The target was an ABM domain-containing protein from Nocardia.

Target sequence: MSDSPIIAIVALRVKSGAAAAARDTLAKSIPDTRAFPGCLNVTLLADAADEHRITLIEEWASLEHDRAYRKWRAGEGAVPGMADLFEGIPQFSHHTRIGE

Starting minibinder sequence: SREEAKEELKEYYTKKIREEYSGVLSPEQIEELIEAVNQKIDELFGDEKYANLSDSTAIMKILFIAMDFIEEYLKKVEALAQ

Computed backbone of the complex, before any changes:
Amino acid sequence: MSDSPIIAIVALRVKSGAAAAARDTLAKSIPDTRAFPGCLNVTLLADAADEHRITLIEEWASLEHDRAYRKWRAGEGAVPGMADLFEGIPQFSHHTRIGE
Amino acid sequence: SREEAKEELKEYYTKKIREEYSGVLSPEQIEELIEAVNQKIDELFGDEKYANLSDSTAIMKILFIAMDFIEEYLKKVEALAQ
């Protein structure tokens, strides 16, 4: 029960003129995300009408795995220059699957 | 600026707490948590541990520490309810 998969949706706003750099930087970071313990899936999306609106859909084996990943990215796993490509605060929401 | 980021982060968590936990926490608990989170954010932004980090790195660390702080509050409330 406490080990139910968690789907994290992360909404990011890219700074004007940084869309290509943000997509490249995120895409290069995804293999490390997929390799992190508990990662079940990662999908990188751009809004069809506005390339500066990026969404990550991440599936984690548990909330604890999601938390460990976030802590790692805040410290040892930080991607140089990543935070500077985005404006505002990343928007996080966490979900459990309730249907197909 | 780091000061602007601090105020933005407070606003982000205030909005998030009201939107996501109003069905789980009482109105009194909501206001208590918001006040506690704002105080925690002030403490973290004033902590010299983060002074040597880039603004972006410090902001990300403080964002996750605040998130953990909220989760610990929720665990405490859940335990008391049982």

All structures and effects of substitutions described here were predicted by computation, not measured.

## Step 1: Positions 20, 61, 64 and 68

Versus the starting design, the variant with Glu20→Arg, Lys61→Arg, Phe64→His and Asp68→Glu was predicted to be the weaker binder, and was dropped. It could not be placed reliably on the target. Binder Phe64 had rested against target Arg70, Ala74 and Phe92, so the more polar histidine may have suited that patch poorly, although the four effects could not be separated.

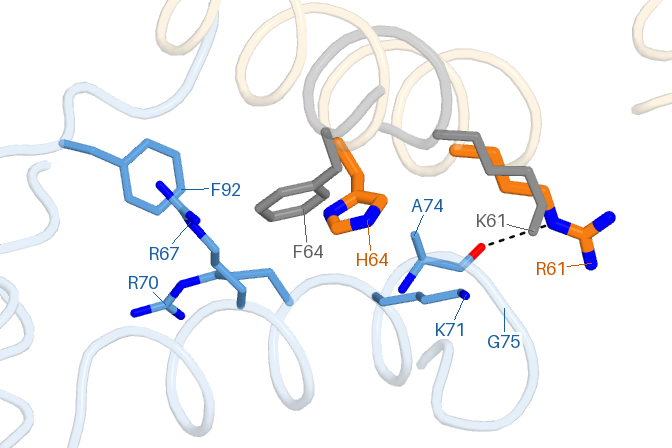
Binder Phe64→His and Lys61→Arg, with old side chains gray, new ones orange, and target residues including Arg70, Ala74 and Phe92 blue. Each close-up shows one of several predicted models, with close polar atoms joined by dashes; the description keeps to bonds found in a majority of the models.

## Step 2: Positions 60 and 64

Carrying Met60→Trp and Phe64→Tyr, the binder was expected to bind more readily, and became the running best. In its third helix, Met60 had leaned only on target Pro90, whereas tryptophan also reached Leu12, Met82, Ala83 and Phe86. Binder Tyr64 kept phenylalanine's partners. Filling a hydrophobic pocket with the broad indole ring was a plausible explanation, but neither substitution was tested alone.

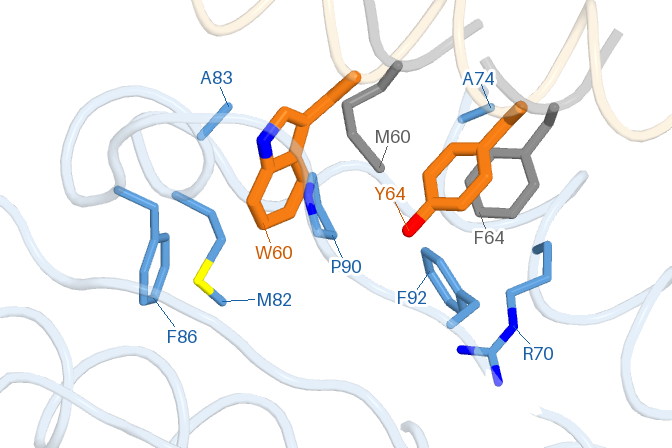
Binder Met60→Trp and Phe64→Tyr with target Arg70, Met82, Phe86, Pro90 and Phe92.

## Step 3: Positions 9 and 60

With Leu9→Phe and Trp60→Phe, the binder's modelled grip was far worse, and both were discarded. No dependable bound arrangement emerged. The smaller ring may have underfilled tryptophan's pocket, or the extra bulk at binder position 9 may have crowded target Ile89, against which leucine had sat.

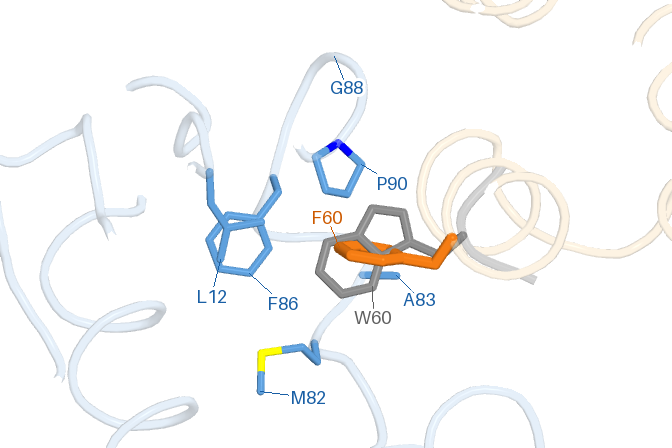
Binder Trp60→Phe with target Leu12, Met82, Phe86 and Pro90.

## Step 4: Position 12

Versus the running best, Tyr12→Val was predicted to bind worse, so tyrosine stayed. From the binder's first helix, it had lain across target Ile89 and Gln91 and hydrogen-bonded to the backbone of Phe92. Valine, short and without a hydroxyl, reached only Ile89, suggesting that length, hydrogen bonding or both mattered here.

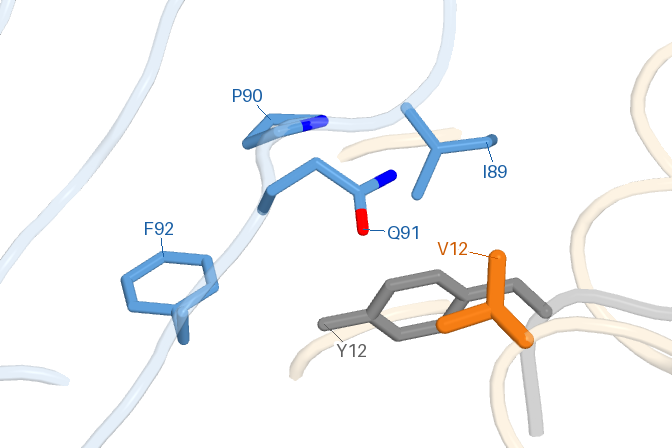
Binder Tyr12→Val with target Ile89, Pro90, Gln91 and Phe92.

## Step 5: Position 59

Following Ile59→Thr, the target was expected to be bound better, and the substitution was kept. Both residues merely grazed target Ile89, so any benefit was probably indirect. Elsewhere, binder Tyr12 gained a hydrogen bond to the backbone of target Pro90, while binder Lys61 and Tyr64 settled against target Ala74 and Arg73, respectively.

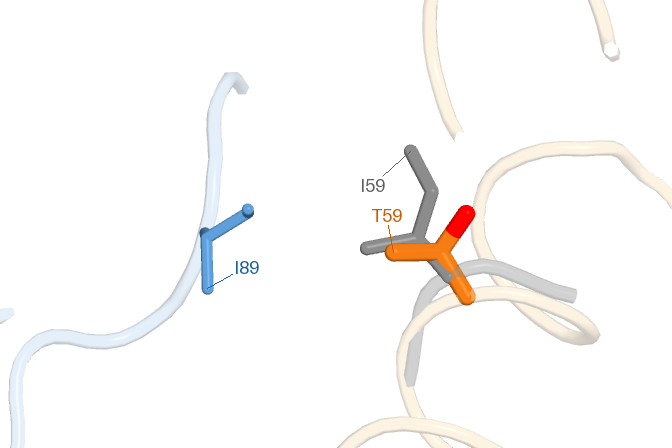
Binder Ile59→Thr beside target Ile89.

## Step 6: Position 8

The prediction classed Glu8→Ala as affinity-enhancing, and it joined the running best. Binder Glu8 had pressed against target Ile89, which alanine hardly reached. Less contact can be useful: removing a charged group from beside a hydrophobic side chain may have avoided the cost of stripping away its water.

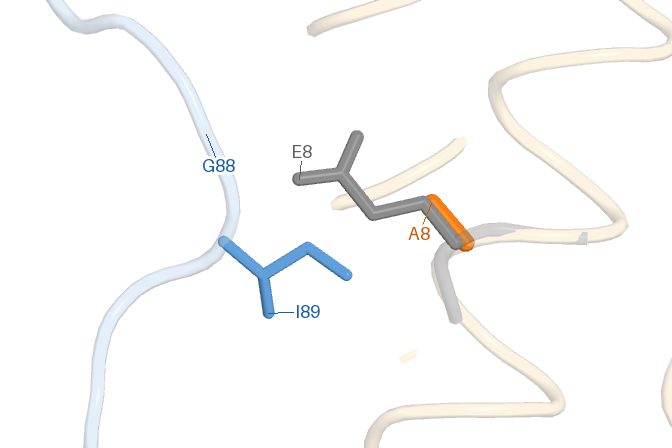
Binder Glu8→Ala beside target Gly88 and Ile89.

## Step 7: Position 63

The Leu63→Met variant was computed to be a weaker binder than the running best, and was set aside. Both side chains met target Ile89, Pro90 and Phe92. Other contacts shifted both ways: binder Trp60, for example, gained a hydrogen bond to the target backbone while binder Tyr12 lost one. These exchanges did not clearly explain the result.

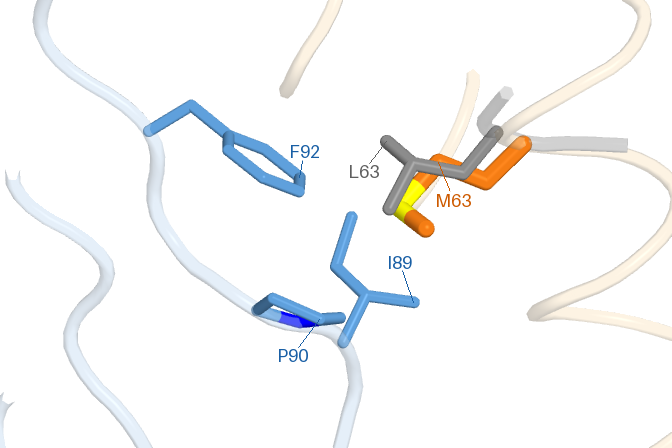
Binder Leu63→Met with target Ile89, Pro90 and Phe92.

## Step 8: Positions 12 and 71

Given Tyr12→Phe and Glu71→Asn, the binder was predicted to bind far less readily, and neither was retained. Lacking the hydroxyl, binder Phe12 made no hydrogen bonds to the backbone of target Pro90 and Phe92, and binder Lys16 also lost its bond to the latter. At binder position 71, a salt bridge with target Arg67 gave way to a hydrogen bond and packing. Either substitution could have contributed.

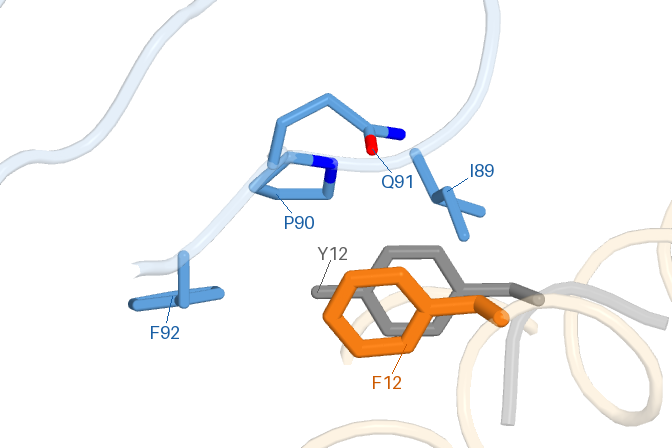
Binder Tyr12→Phe with target Ile89, Pro90, Gln91 and Phe92.

## Step 9: Position 71

With Glu71→Leu, the binder gripped the target better in the prediction, making this the running best. Leucine gave up the salt bridge to target Arg67 and instead nestled against that residue and target Leu63. Arginine has a hydrocarbon stem as well as a charged tip, and nonpolar contact here was apparently worth more than the charge pair.

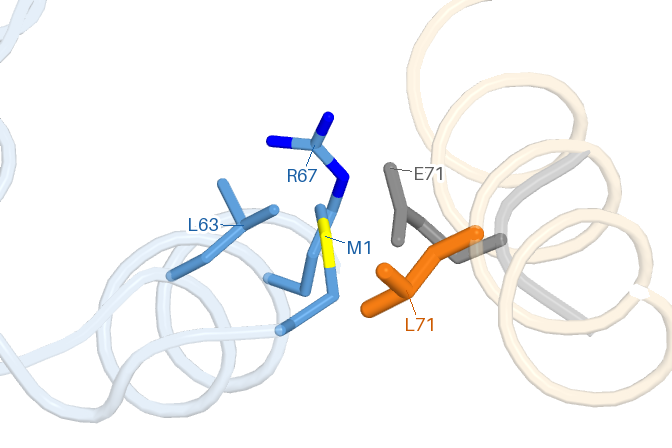
Binder Glu71→Leu with target Met1, Leu63 and Arg67.

## Step 10: Position 71 again

Versus the running best, Leu71→Asn was modelled as binding worse, so leucine remained. Asparagine stayed against target Arg67 and hydrogen-bonded to target Glu64, but let go of target Leu63. The salt bridge between binder Asp68 and target Lys71 also disappeared. Again, a polar interaction seemed a poor exchange for hydrophobic contact.

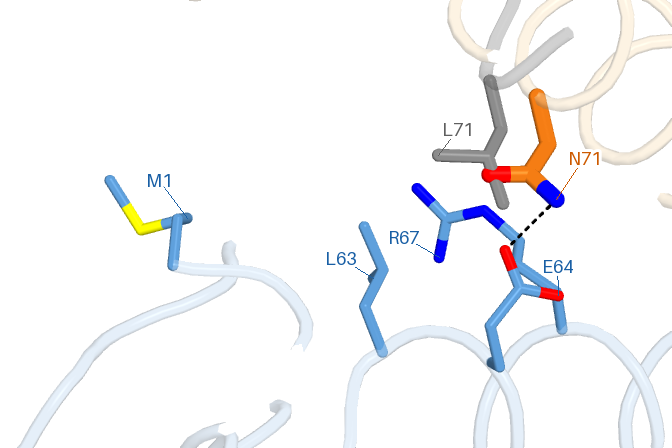
Binder Leu71→Asn with target Leu63, Glu64 and Arg67.

## Step 11: Position 67

Following Met67→Leu, the target was expected to be bound far worse, and methionine was retained. Binder Met67 had lain against target Arg67 and Phe92, with its backbone hydrogen-bonded to that arginine. Leucine lost all of this and only brushed target His94. Although similarly hydrophobic, it probably lacked the reach of methionine's flexible, unbranched chain.

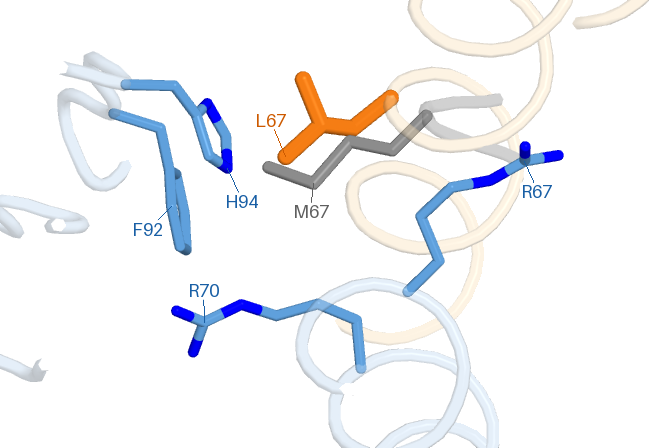
Binder Met67→Leu with target Arg67, Arg70, Phe92 and His94.

## Step 12: Positions 8, 57, 64 and 71

Together, Ala8→Ile, Thr57→Lys, Tyr64→Ile and Leu71→Lys were predicted to be strongly affinity-reducing, and were rejected. Binder positions 8 and 57 remained peripheral, while Ile64 lost tyrosine's contact with target Arg73. Binder Lys71 gained a salt bridge with target Asp66 and a hydrogen bond to His94, but sat near the positive target Arg70. Repulsion and the missing aromatic ring were both possible causes.

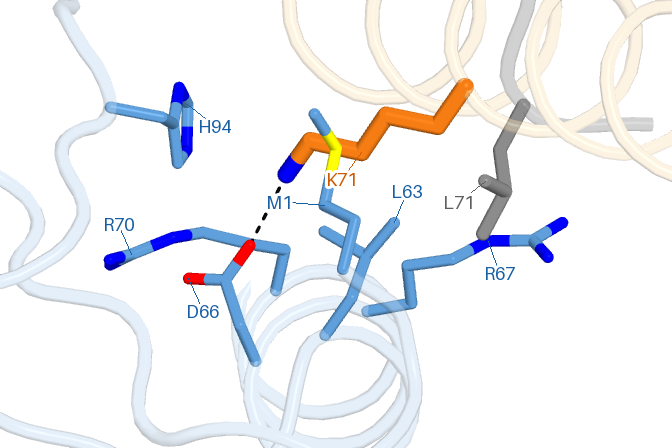
Binder Leu71→Lys with target Leu63, Asp66, Arg67, Arg70 and His94.

## Step 13: Position 61

The Lys61→Met variant was computed to be about as good a binder as the running best, and was not adopted. Methionine kept the contact with target Ala74 but lost lysine's hydrogen bond to its backbone, suggesting that this bond added little.

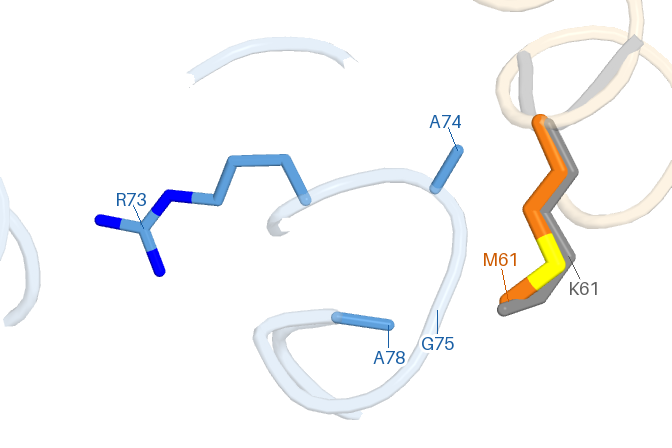
Binder Lys61→Met with target Arg73, Ala74, Gly75 and Ala78.

## Step 14: Positions 56, 60, 75 and 76

Bearing Ser56→Gln, Trp60→Met, Lys75→Glu and Lys76→Arg, the binder was expected to bind far less readily, and the set was dropped. Binder Gln56 hydrogen-bonded to the backbone of target Gly88, binder Glu75 paired with target Arg67, and binder Arg76 made no lasting contact. However, binder Met60 fell short of target Leu12, Met82 and Phe86. A partly emptied pocket may have outweighed the polar gains, consistent with steps 2 and 3.

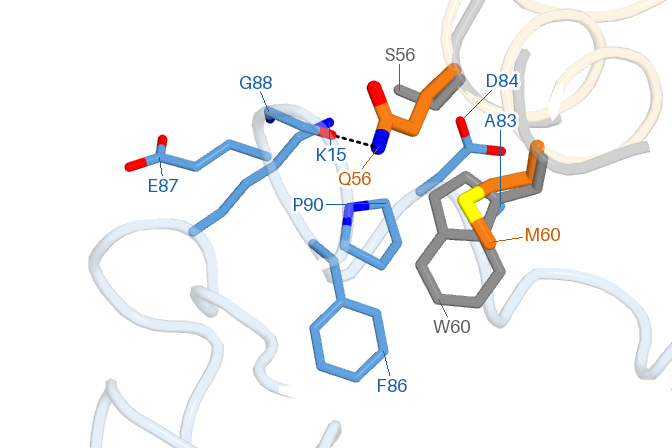
Binder Trp60→Met and Ser56→Gln with target Ala83, Phe86, Gly88 and Pro90.

## Step 15: Position 16

With Lys16→Phe, the binder's predicted grip was about the same, and lysine stayed. Its hydrogen bond to the backbone of target Phe92 was replaced by ring contacts with Phe92 and His94, and binder Glu20 gained a hydrogen bond to that histidine. The gains and losses appeared to cancel.

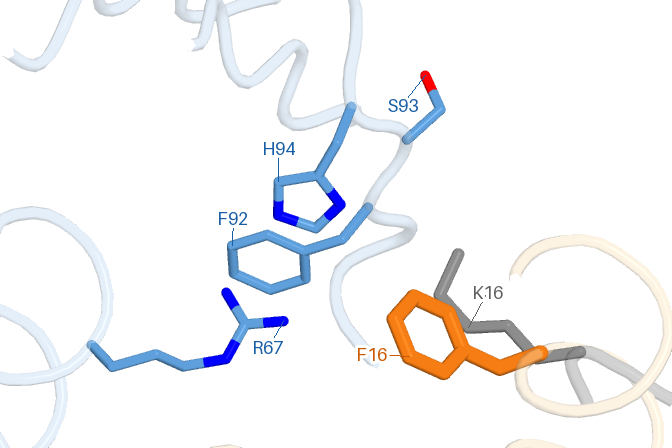
Binder Lys16→Phe with target Phe92, Ser93 and His94.

## Step 16: Positions 12 and 54

Versus the running best, Tyr12→Val with Ser54→Leu was computed to bind far worse, and was discarded. Its position on the target was too uncertain to assign contacts. Valine had already been unfavorable in step 4, and leucine's side chain could not reproduce the hydrogen bond from Ser54, in a binder loop, to target Asp84, which may have compounded the loss.

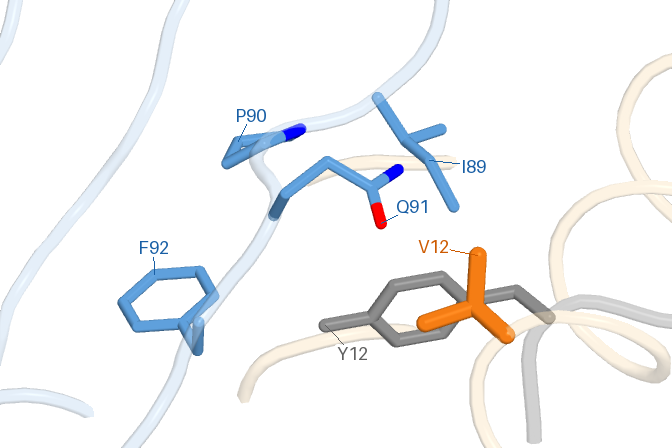
Binder Tyr12→Val with target Ile89, Pro90, Gln91 and Phe92.

## Step 17: Positions 13, 15, 53 and 56

Following Tyr13→Met, Lys15→Arg, Leu53→Asp and Ser56→Gln, the target was predicted to be bound better, and all four were carried forward. Binder Arg15 hydrogen-bonded to target Gln91, where lysine had found no regular partner. Binder Gln56 kept serine's contact with target Ala83 and added hydrogen bonds to the backbone of Phe86 and Gly88. Binder Thr57 also bonded to target Asp84, while positions 13 and 53 stayed off the interface. The new polar contacts may have helped, but no substitution could be credited individually.

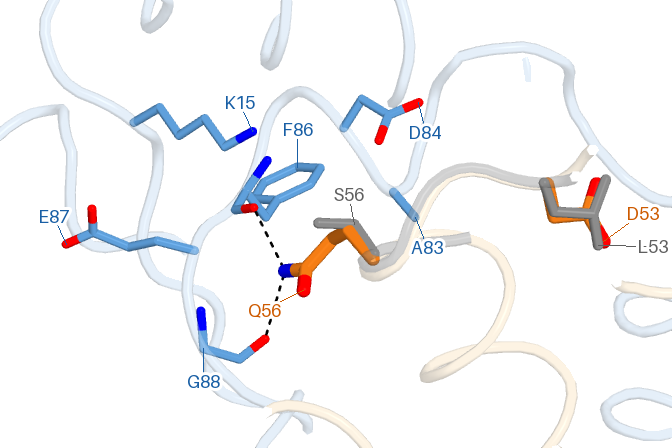
Binder Ser56→Gln and Leu53→Asp with target Ala83, Asp84, Phe86 and Gly88.

## Step 18: Positions 15, 56, 63 and 68

The prediction classed the combination of Arg15→Leu, Gln56→Phe, Leu63→Trp and Asp68→Thr as strongly affinity-reducing, and it was not kept. No trustworthy complex resulted. The substitutions removed side chains that had made polar links to target Gln91, Phe86, Gly88 and Lys71, and tryptophan may have been too large beside target Pro90 and Phe92.

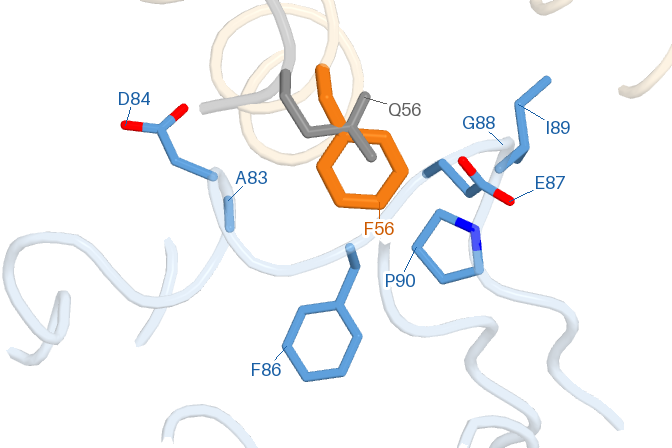
Binder Gln56→Phe with target Ala83, Phe86, Gly88 and Pro90.

## Step 19: Positions 7, 48, 72 and 74

The variant with Glu7→Gln, Glu48→Pro, Glu72→Asp and Leu74→Val was expected to be about as good a binder as the running best, which stood unchanged. None of these binder positions engaged the target consistently before or after, which probably explained the neutral result.

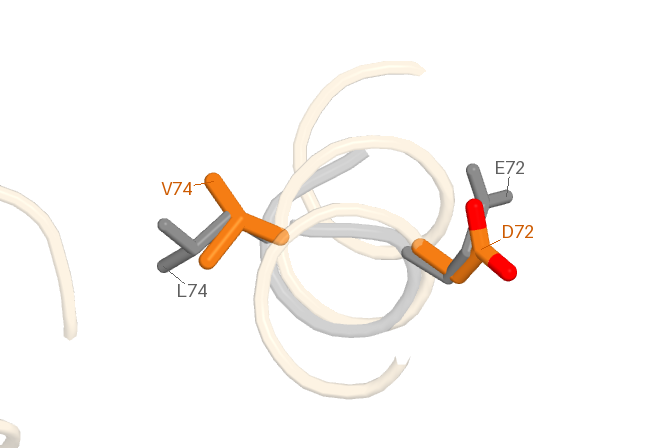
Binder Leu74→Val and Glu72→Asp, with no target residue near enough to be drawn.

## The overall best design

The best design came from step 17 and was predicted to bind far better than the start, through a confidently modelled interface. It carried Glu8→Ala, Tyr13→Met, Lys15→Arg, Leu53→Asp, Ser56→Gln, Ile59→Thr, Met60→Trp, Phe64→Tyr and Glu71→Leu.

Final sequence: SREEAKEALKEYMTRKIREEYSGVLSPEQIEELIEAVNQKIDELFGDEKYANDSDQTATWKILYIAMDFILEYLKKVEALAQ

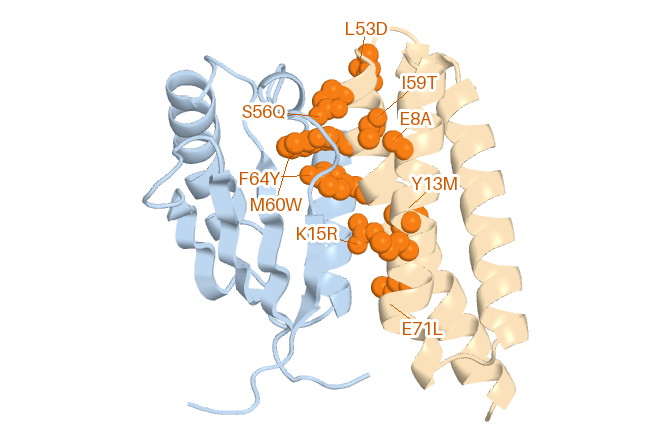
The final complex, with the target pale blue, the binder pale orange and side chains that differ from the start as orange spheres.

## What the predictions favored

Along the binder's third helix, the predictions favored well-fitted, largely hydrophobic side chains: tryptophan at 60 in the pocket around target Met82, Phe86 and Pro90; leucine at 63 against target Pro90 and Phe92; an aromatic ring such as tyrosine at 64 against target Arg70 and Ala74; flexible methionine at 67 reaching target Arg67 and Phe92; and leucine at 71 beside target Leu63.

Around this core, they favored hydrogen bonds, especially from binder Tyr12 and Gln56 to the target backbone between Phe86 and Phe92. Binder Arg15 bonded to target Gln91, and binder Ser54 and Thr57 to target Asp84, though their separate value was untested. Smaller residues were preferred at binder positions 8 and 59, next to target Ile89, while 16 and 61 each tolerated a hydrophobic replacement.

The binder substitutions to avoid, judged singly, were valine at 12, methionine at 63, asparagine at 71 and, above all, leucine at 67. Shrinking Trp60 or removing the Tyr12 hydroxyl also accompanied large predicted losses, although only in combination with other substitutions.